# Refining a helical minibinder against an Lrp/AsnC family regulator

A leucine sits on a loop near the C-terminus of this target, an Lrp/AsnC family transcriptional regulator from Gammaproteobacteria. It marks one end of a site that also takes in a β-strand and an acidic helix.

Target: MDKLDQRLLALLSENGRESVTVLAQKLSVSRATVQERMRRLEKQQVIQGYTIRFAADYLNTRVVAHVLIATDQKQPAQLNRQIEKIPAVKALYSISGEYDIFAVVQEETTADLDRQIDRLAELEGVRRTLTSVVLSKKFER

Starting 67-residue binder: SRRRELELLEQQYRDFAEMARGRIARLERRARRNGPEPYRDNLANLRRILALAREYAAEAREERARQ

Predicted structure:
Amino acid sequence: MDKLDQRLLALLSENGRESVTVLAQKLSVSRATVQERMRRLEKQQVIQGYTIRFAADYLNTRVVAHVLIATDQKQPAQLNRQIEKIPAVKALYSISGEYDIFAVVQEETTADLDRQIDRLAELEGVRRTLTSVVLSKKFER
Amino acid sequence: SRRRELELLEQQYRDFAEMARGRIARLERRARRNGPEPYRDNLANLRRILALAREYAAEAREERARQ
């Protein structure tokens, strides 16, 4: 990863729909160079994809729970793979302390959120869970 | 509008309260069958969630009335 790649990634992080022509102008390189670098970064999985940044007003209709999961520790890798299959789980972390896993669950309704929390609690290897809900998001950096 | 935003927010907090109440009922039944220990912390947390969601819903309603 060289300095040109880092600058290209920074520009794409600010505007993922920026044209190759404008990227080339900002980076002072040819369009062919930009295209080649982007293809390489995608092939190497440095860029895994592109997504949408939503307005806060749109996202305020979404509901989020934080679920701590204690495991019996016999099959931690299998449990992680099972949780990864659940699209509502937006992030998954291994953590220290009384709990082993931290899952961020997002859904459109509280009914759907409730079902996903139950689904997590019933997975094989889950000993107990502790659920919190996000009542409001104050900020995110 | 601000009034509409507060109506939606109040409803969201009421939905969270209903979810927490339902989850409390389910976990209380499991605690009666299986003993209370595995459920104690989650029940305490859900009861706090229920109380906070009701408070936030009431605050949103009061703010809407001032609009």

The binder's first helix faced the target's acidic helix, including Asp114 and Asp118. Its second ran along the strand from Thr129 to Val133, and both reached that leucine, Leu135. All structures and binding outcomes here were predicted by computer, and none was measured. Each candidate was built on the reference, the best design up to that point, and compared with it.

## 1. Y13M/R23E

Y13M/R23E scored far below the reference. On the binder's first helix, Tyr13 had rested against the target's Leu135 and hydrogen-bonded to its backbone, while Arg23 formed salt bridges with Asp114 and Asp118. Glutamate would probably be repelled there, but the candidate had no reliable pose, and either replacement could have contributed.

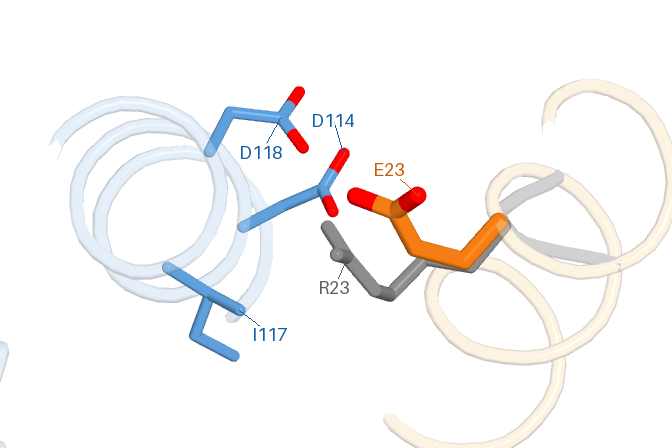
R23E laid onto the earlier pose, with the old side chain gray, the new one orange, and target residues Asp114, Ile117 and Asp118 blue. In every panel, a dashed line is a polar contact in that particular model; the text counts only contacts that most of the models share.

## 2. N42R

Predicted affinity decreased sharply with N42R. Asn42, on the binder's second helix, had hydrogen-bonded to the backbone of the target's Thr129 and Thr131. No dependable pose remained, suggesting that a long, positive side chain was a poor partner for this strand.

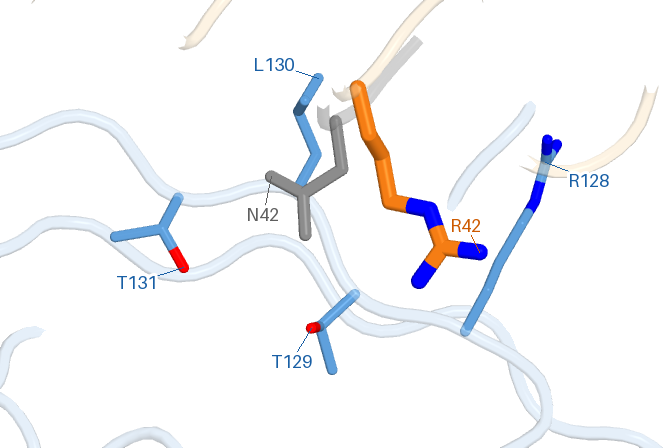
N42R beside target residues Arg128 to Thr131.

## 3. N45D/Y56R

N45D/Y56R was expected to hurt. The binder's Asn45 had hydrogen-bonded to the target's Thr131 backbone and Ser132, and Tyr56 had leaned on Leu135. Aspartate lacks the amide's hydrogen-bond donor and arginine lacks the ring, but the uncertain pose left the cause open.

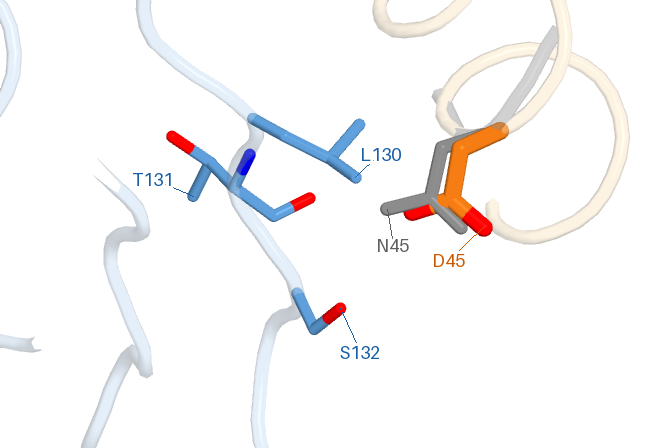
N45D with target residues Leu130, Thr131 and Ser132.

## 4. M19F/D41N

M19F/D41N was predicted to bind more weakly. Phe19 kept methionine's contacts with the target's Thr110, Leu113 and Asp114 and added Ile117 and Val133, while Asn41 removed a negative charge near the target's Glu98. However, the binder's Gln12 lost contact with Val63, and Asp15 with Thr110. The larger ring may have nudged the first helix aside, though neither replacement was tested alone.

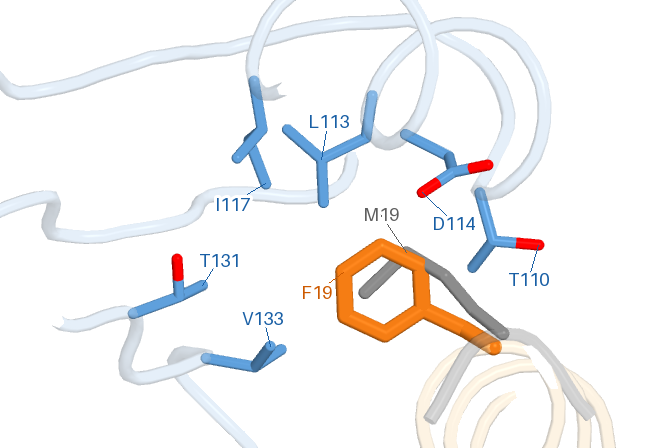
M19F among target residues including Thr110, Leu113, Ile117 and Val133.

## 5. R23W/N42G

R23W/N42G was expected to reduce affinity greatly. Tryptophan could not reproduce Arg23's salt bridges, and glycine, which also tends to destabilize helices, had no side chain to offer the target's strand. With both helices altered, the binder could not be placed with confidence.

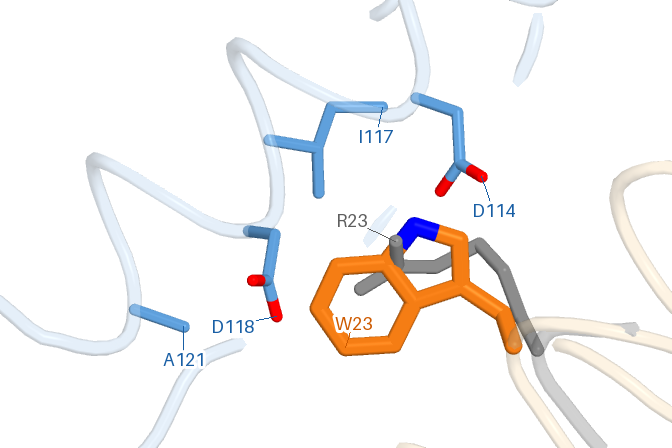
R23W facing the target's Asp114, Ile117, Asp118 and Ala121.

## 6. Y13F/N45F

Y13F/N45F scored well below the reference. The phenylalanines removed the binder's Tyr13 hydroxyl and Asn45 amide, groups suited to hydrogen bonding with the target's Leu135 backbone and its strand. Losing those polar partners was a plausible cause, although no trustworthy pose was available to confirm it.

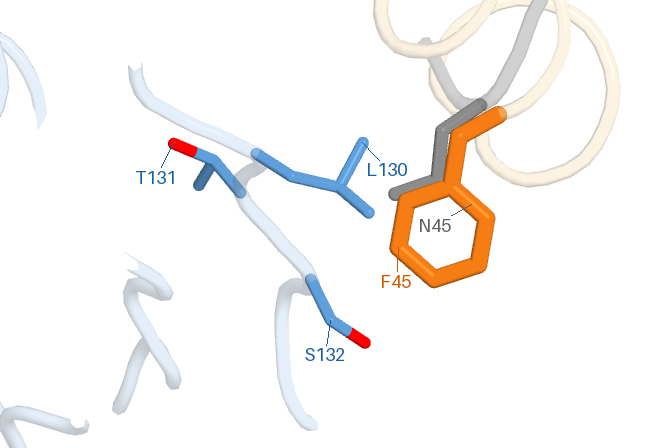
N45F next to the target's Leu130, Thr131 and Ser132.

## 7. F16L/N42D

F16L/N42D left predicted affinity about unchanged, and the reference stayed. The binder's smaller Leu16 still touched the target's Thr110 and Val133 but no longer reached Val63. Asp42 lay against Thr129 and Leu130 and kept the hydrogen bond to the Thr131 backbone.

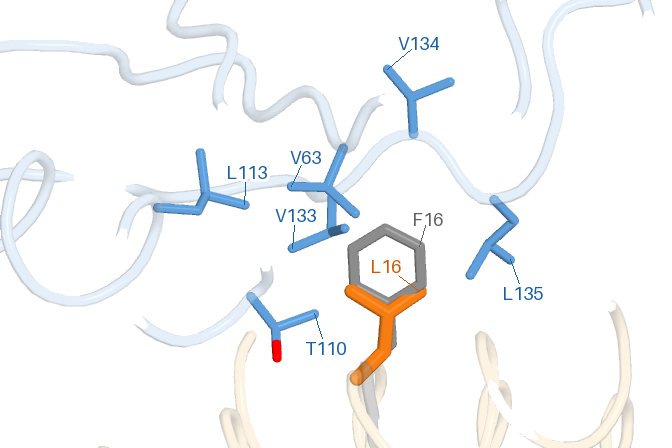
F16L near target residues including Val63, Thr110 and Val133.

## 8. N42D

N42D alone was expected to enhance affinity, and it became the reference. The binder's Asp42 kept the Leu130 contact and the Thr131 backbone bond but gave up the bond to Thr129, so the contacts did not explain the gain. A carboxylate may simply accept a backbone hydrogen bond more strongly. Comparison with candidate 7 implied that F16L had cancelled this benefit.

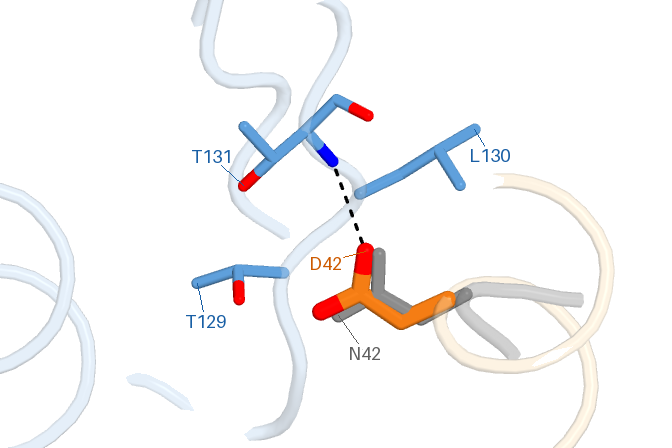
N42D against the target's Thr129, Leu130 and Thr131.

## 9. D15E/R23V

With D15E/R23V, predicted affinity decreased steeply. The binder's Asp15 had touched the target's Thr110, and glutamate preserved its charge. Short, neutral valine could not replace Arg23's salt bridges, making it the likelier cause, but the replacements were not separated and the pose was unreliable.

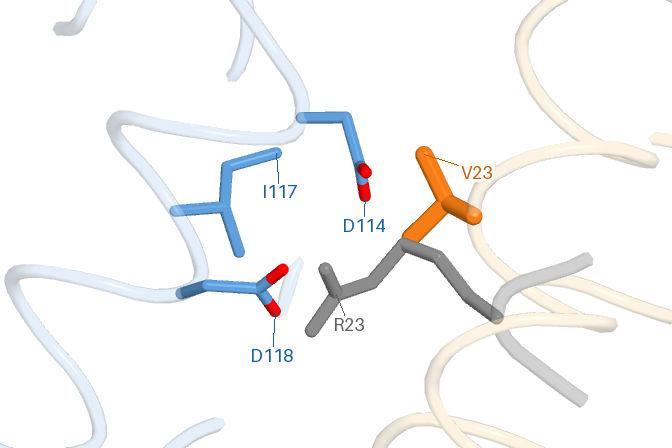
R23V opposite the target's Asp114, Ile117 and Asp118.

## 10. Y13F/M19Q

Y13F/M19Q was predicted to bind much more weakly. The binder again lost its Tyr13 hydroxyl, and a polar amide replaced the methionine lying on the target's Thr110, Leu113 and Asp114. Either change might explain why no convincing pose emerged.

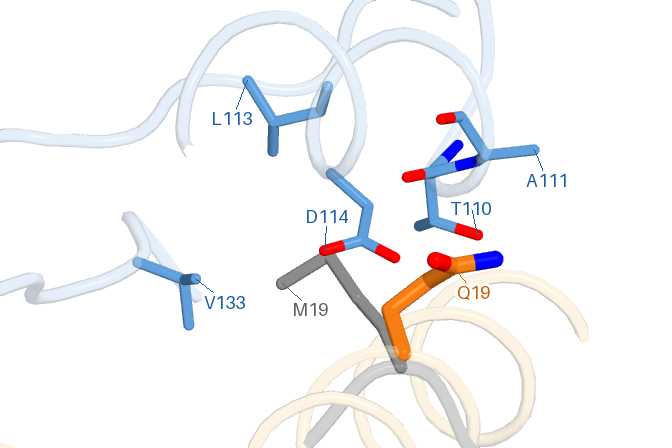
M19Q laid onto the earlier pose, near target residues including Thr110, Leu113 and Asp114.

## 11. A20L/N34R

A20L/N34R scored far above the reference and replaced it. Neither position on the binder's first helix had made steady contact before. Now Leu20 grazed the target's Val133, and Arg34 formed a salt bridge with Glu122, plausibly extending the charge pairing along the acidic helix. Credit could not be divided between them.

Elsewhere, the binder's Phe16 reached Leu135, Arg23 settled against Asp118, and Asp42 hydrogen-bonded to Thr129. Tyr13's bond to the Leu135 backbone was lost, as were the contacts of Gln12 with Val63 and Asp15 with Thr110.

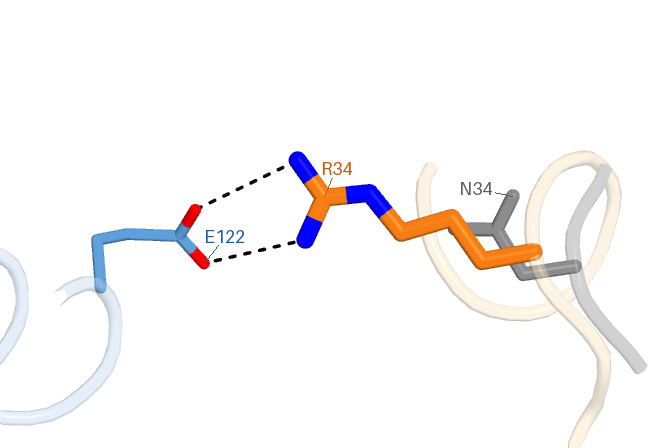
N34R with the target's Glu122.

## 12. M19L

The replacement M19L was expected to reduce affinity. Leu19 kept the contacts with the target's Thr110 and Asp114 and added Leu113, but the binder's Arg23 no longer packed against Asp114. Flexible, unbranched methionine may have fitted this spot with less disturbance to its neighbors.

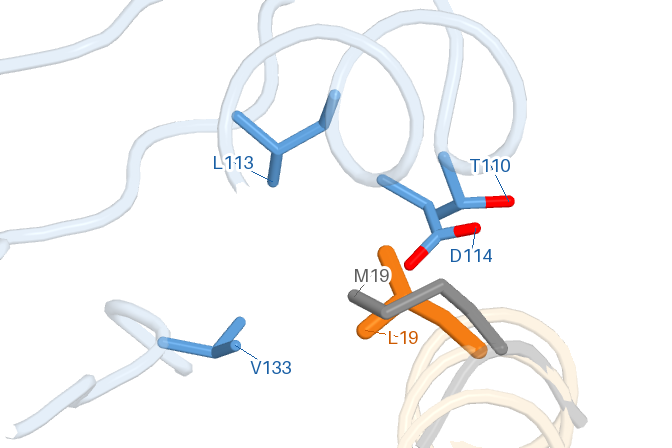
M19L among the target's Thr110, Leu113, Asp114 and Val133.

## 13. Q12R/N45Q

Predicted affinity increased with Q12R/N45Q, which was carried forward. The binder's Gln12 had only brushed the target's Asn60, whereas Arg12 hydrogen-bonded to the backbone of Asn60 and Arg62. Gln45 preserved asparagine's hydrogen bonds to the strand and added packing against Thr131. Longer reach may have helped at either position.

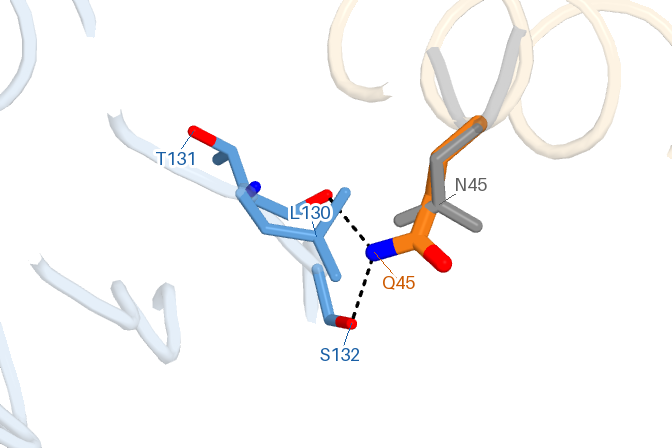
N45Q alongside the target's Leu130, Thr131 and Ser132.

## 14. D42S

D42S was expected to hurt badly. The binder's Asp42 had hydrogen-bonded to the target's Thr129 and Thr131, but serine made only glancing contact with Thr129 and Leu130 and was probably too short. Packing also disappeared between the binder's Leu46 and Thr131, Arg23 and Asp118, and Arg30 and Glu122, suggesting that the whole interface had loosened.

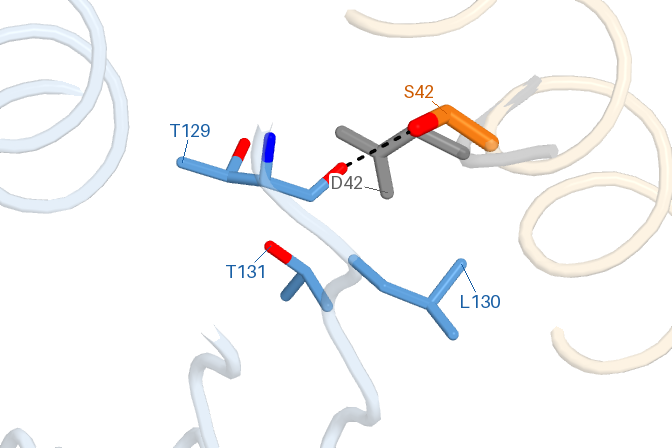
D42S beside the target's Thr129, Leu130 and Thr131.

## 15. R30A/D42R

R30A/D42R was predicted to bind far more weakly and gave no credible pose. Alanine removed the binder's Arg30 salt bridges with the target's Asp118 and Glu122. Arginine at position 42 had already scored poorly alone in candidate 2, so the cost of R30A remained unknown.

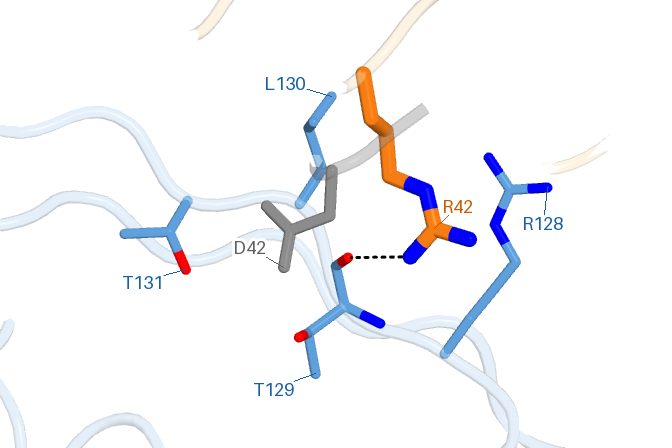
D42R near target residues Arg128 to Thr131.

## 16. Y13W

Y13W scored below the reference. Tryptophan still lay against the target's Leu135, but the binder's Phe16 lost its contact with that residue. The bulkier ring may have interfered with how the two aromatic side chains shared the leucine.

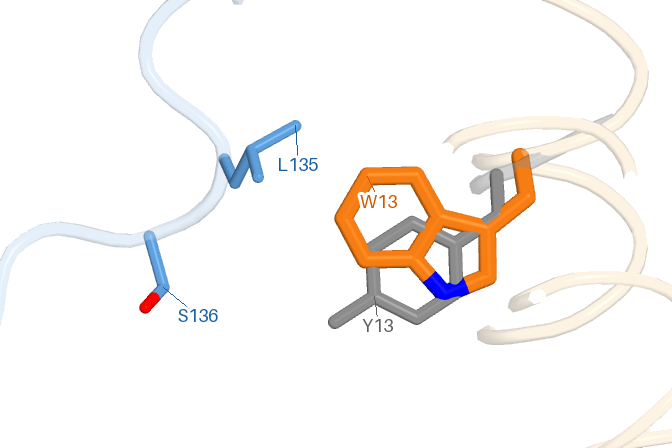
Y13W with the target's Leu135 and Ser136.

## 17. D42E

D42E scored about level with the reference and was not adopted. The binder's Glu42 still hydrogen-bonded to the target's Thr131 but no longer engaged Thr129. Gln45 and Leu46 lost their packing on Thr131, as did Arg30 on Glu122. Keeping a carboxylate at Thr131 apparently mattered more than its exact reach.

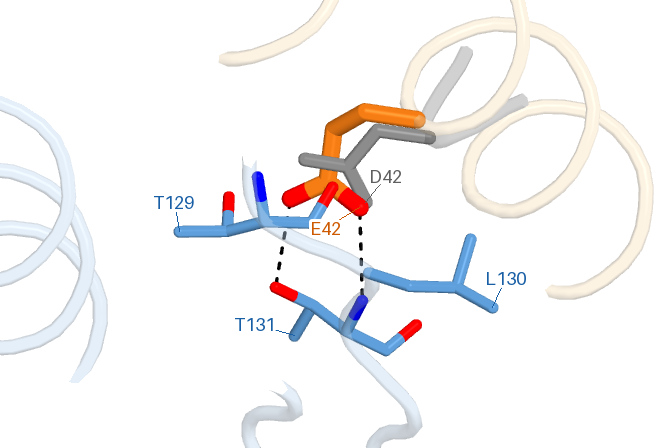
D42E against the target's Thr129, Leu130 and Thr131.

## 18. R23I/L46H

Predicted affinity decreased with R23I/L46H. The binder's Ile23 touched only Asp114, giving up arginine's salt bridges and its contact with Ile117. His46 touched the target's Thr131 as leucine had, but nearby Asp42 lost a hydrogen bond to that residue. New packing by Met19, Leu20 and Arg26 did not appear to compensate, and either replacement could have been responsible.

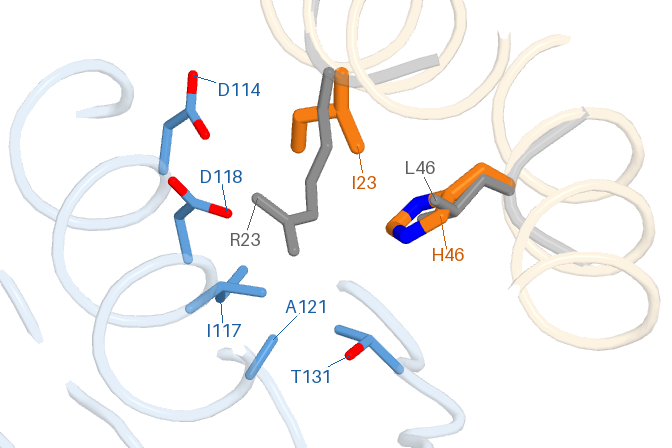
R23I and L46H with target residues including Asp114, Asp118 and Thr131.

## 19. L20F/L46I

L20F/L46I was expected to reduce affinity substantially. The binder's Phe20 packed against the target's Val133 and Leu135, which leucine had scarcely reached, but Ile46 lost steady contact with Thr131. Arg23 and Arg30 also stopped packing against Asp118 and Glu122. The larger ring or the β-branched isoleucine may have shifted the helices.

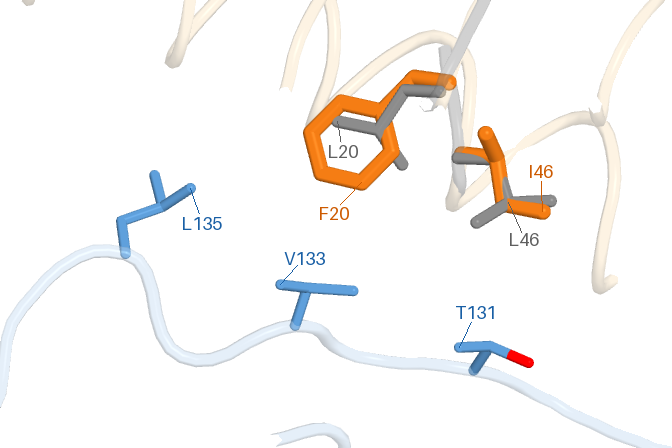
L20F and L46I with the target's Thr131, Val133 and Leu135.

## The best design

Candidate 13, carrying Q12R/A20L/N34R/N42D/N45Q, was the best overall. It scored far above the starting binder, and its interface was predicted with confidence.

Final binder: SRRRELELLEQRYRDFAEMLRGRIARLERRARRRGPEPYRDDLAQLRRILALAREYAAEAREERARQ

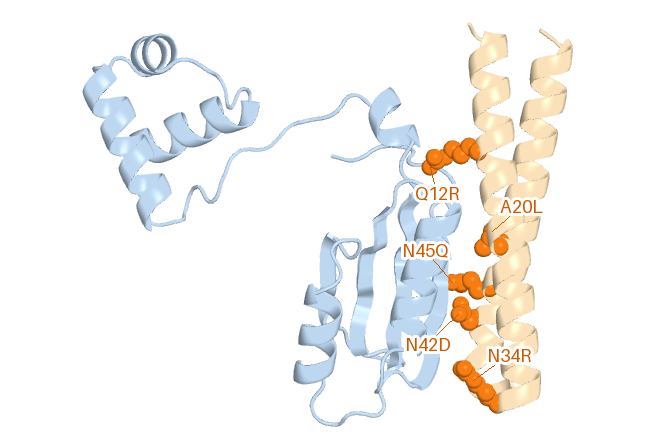
The final complex, with the target pale blue, the binder pale orange, and side chains that differ from the start as orange spheres.

## What this target wants from a binder

Along the target's strand, the predictions favored a carboxylate at binder position 42, either aspartate or glutamate, able to hydrogen-bond to Thr131. The best design supported it with an amide at 45 and leucine at 46.

Facing Asp114, Asp118 and Glu122, the favored design carried arginines at 23, 26, 30 and 34, while Arg12 bonded to the backbone of the target's Asn60 loop. Every candidate lacking Arg23 scored lower, although each also had another replacement.

For packing, the predictions favored Tyr13 and Phe16 around the target's Leu135, joined there by Ile49 and Tyr56, and Met19 against Thr110 and Asp114. They argued against serine or arginine at 42, tryptophan at 13, and leucine at 16 or 19. Candidates with phenylalanine at 19 or 20 gained local contacts yet scored lower, so added bulk is best judged by what happens across the whole interface.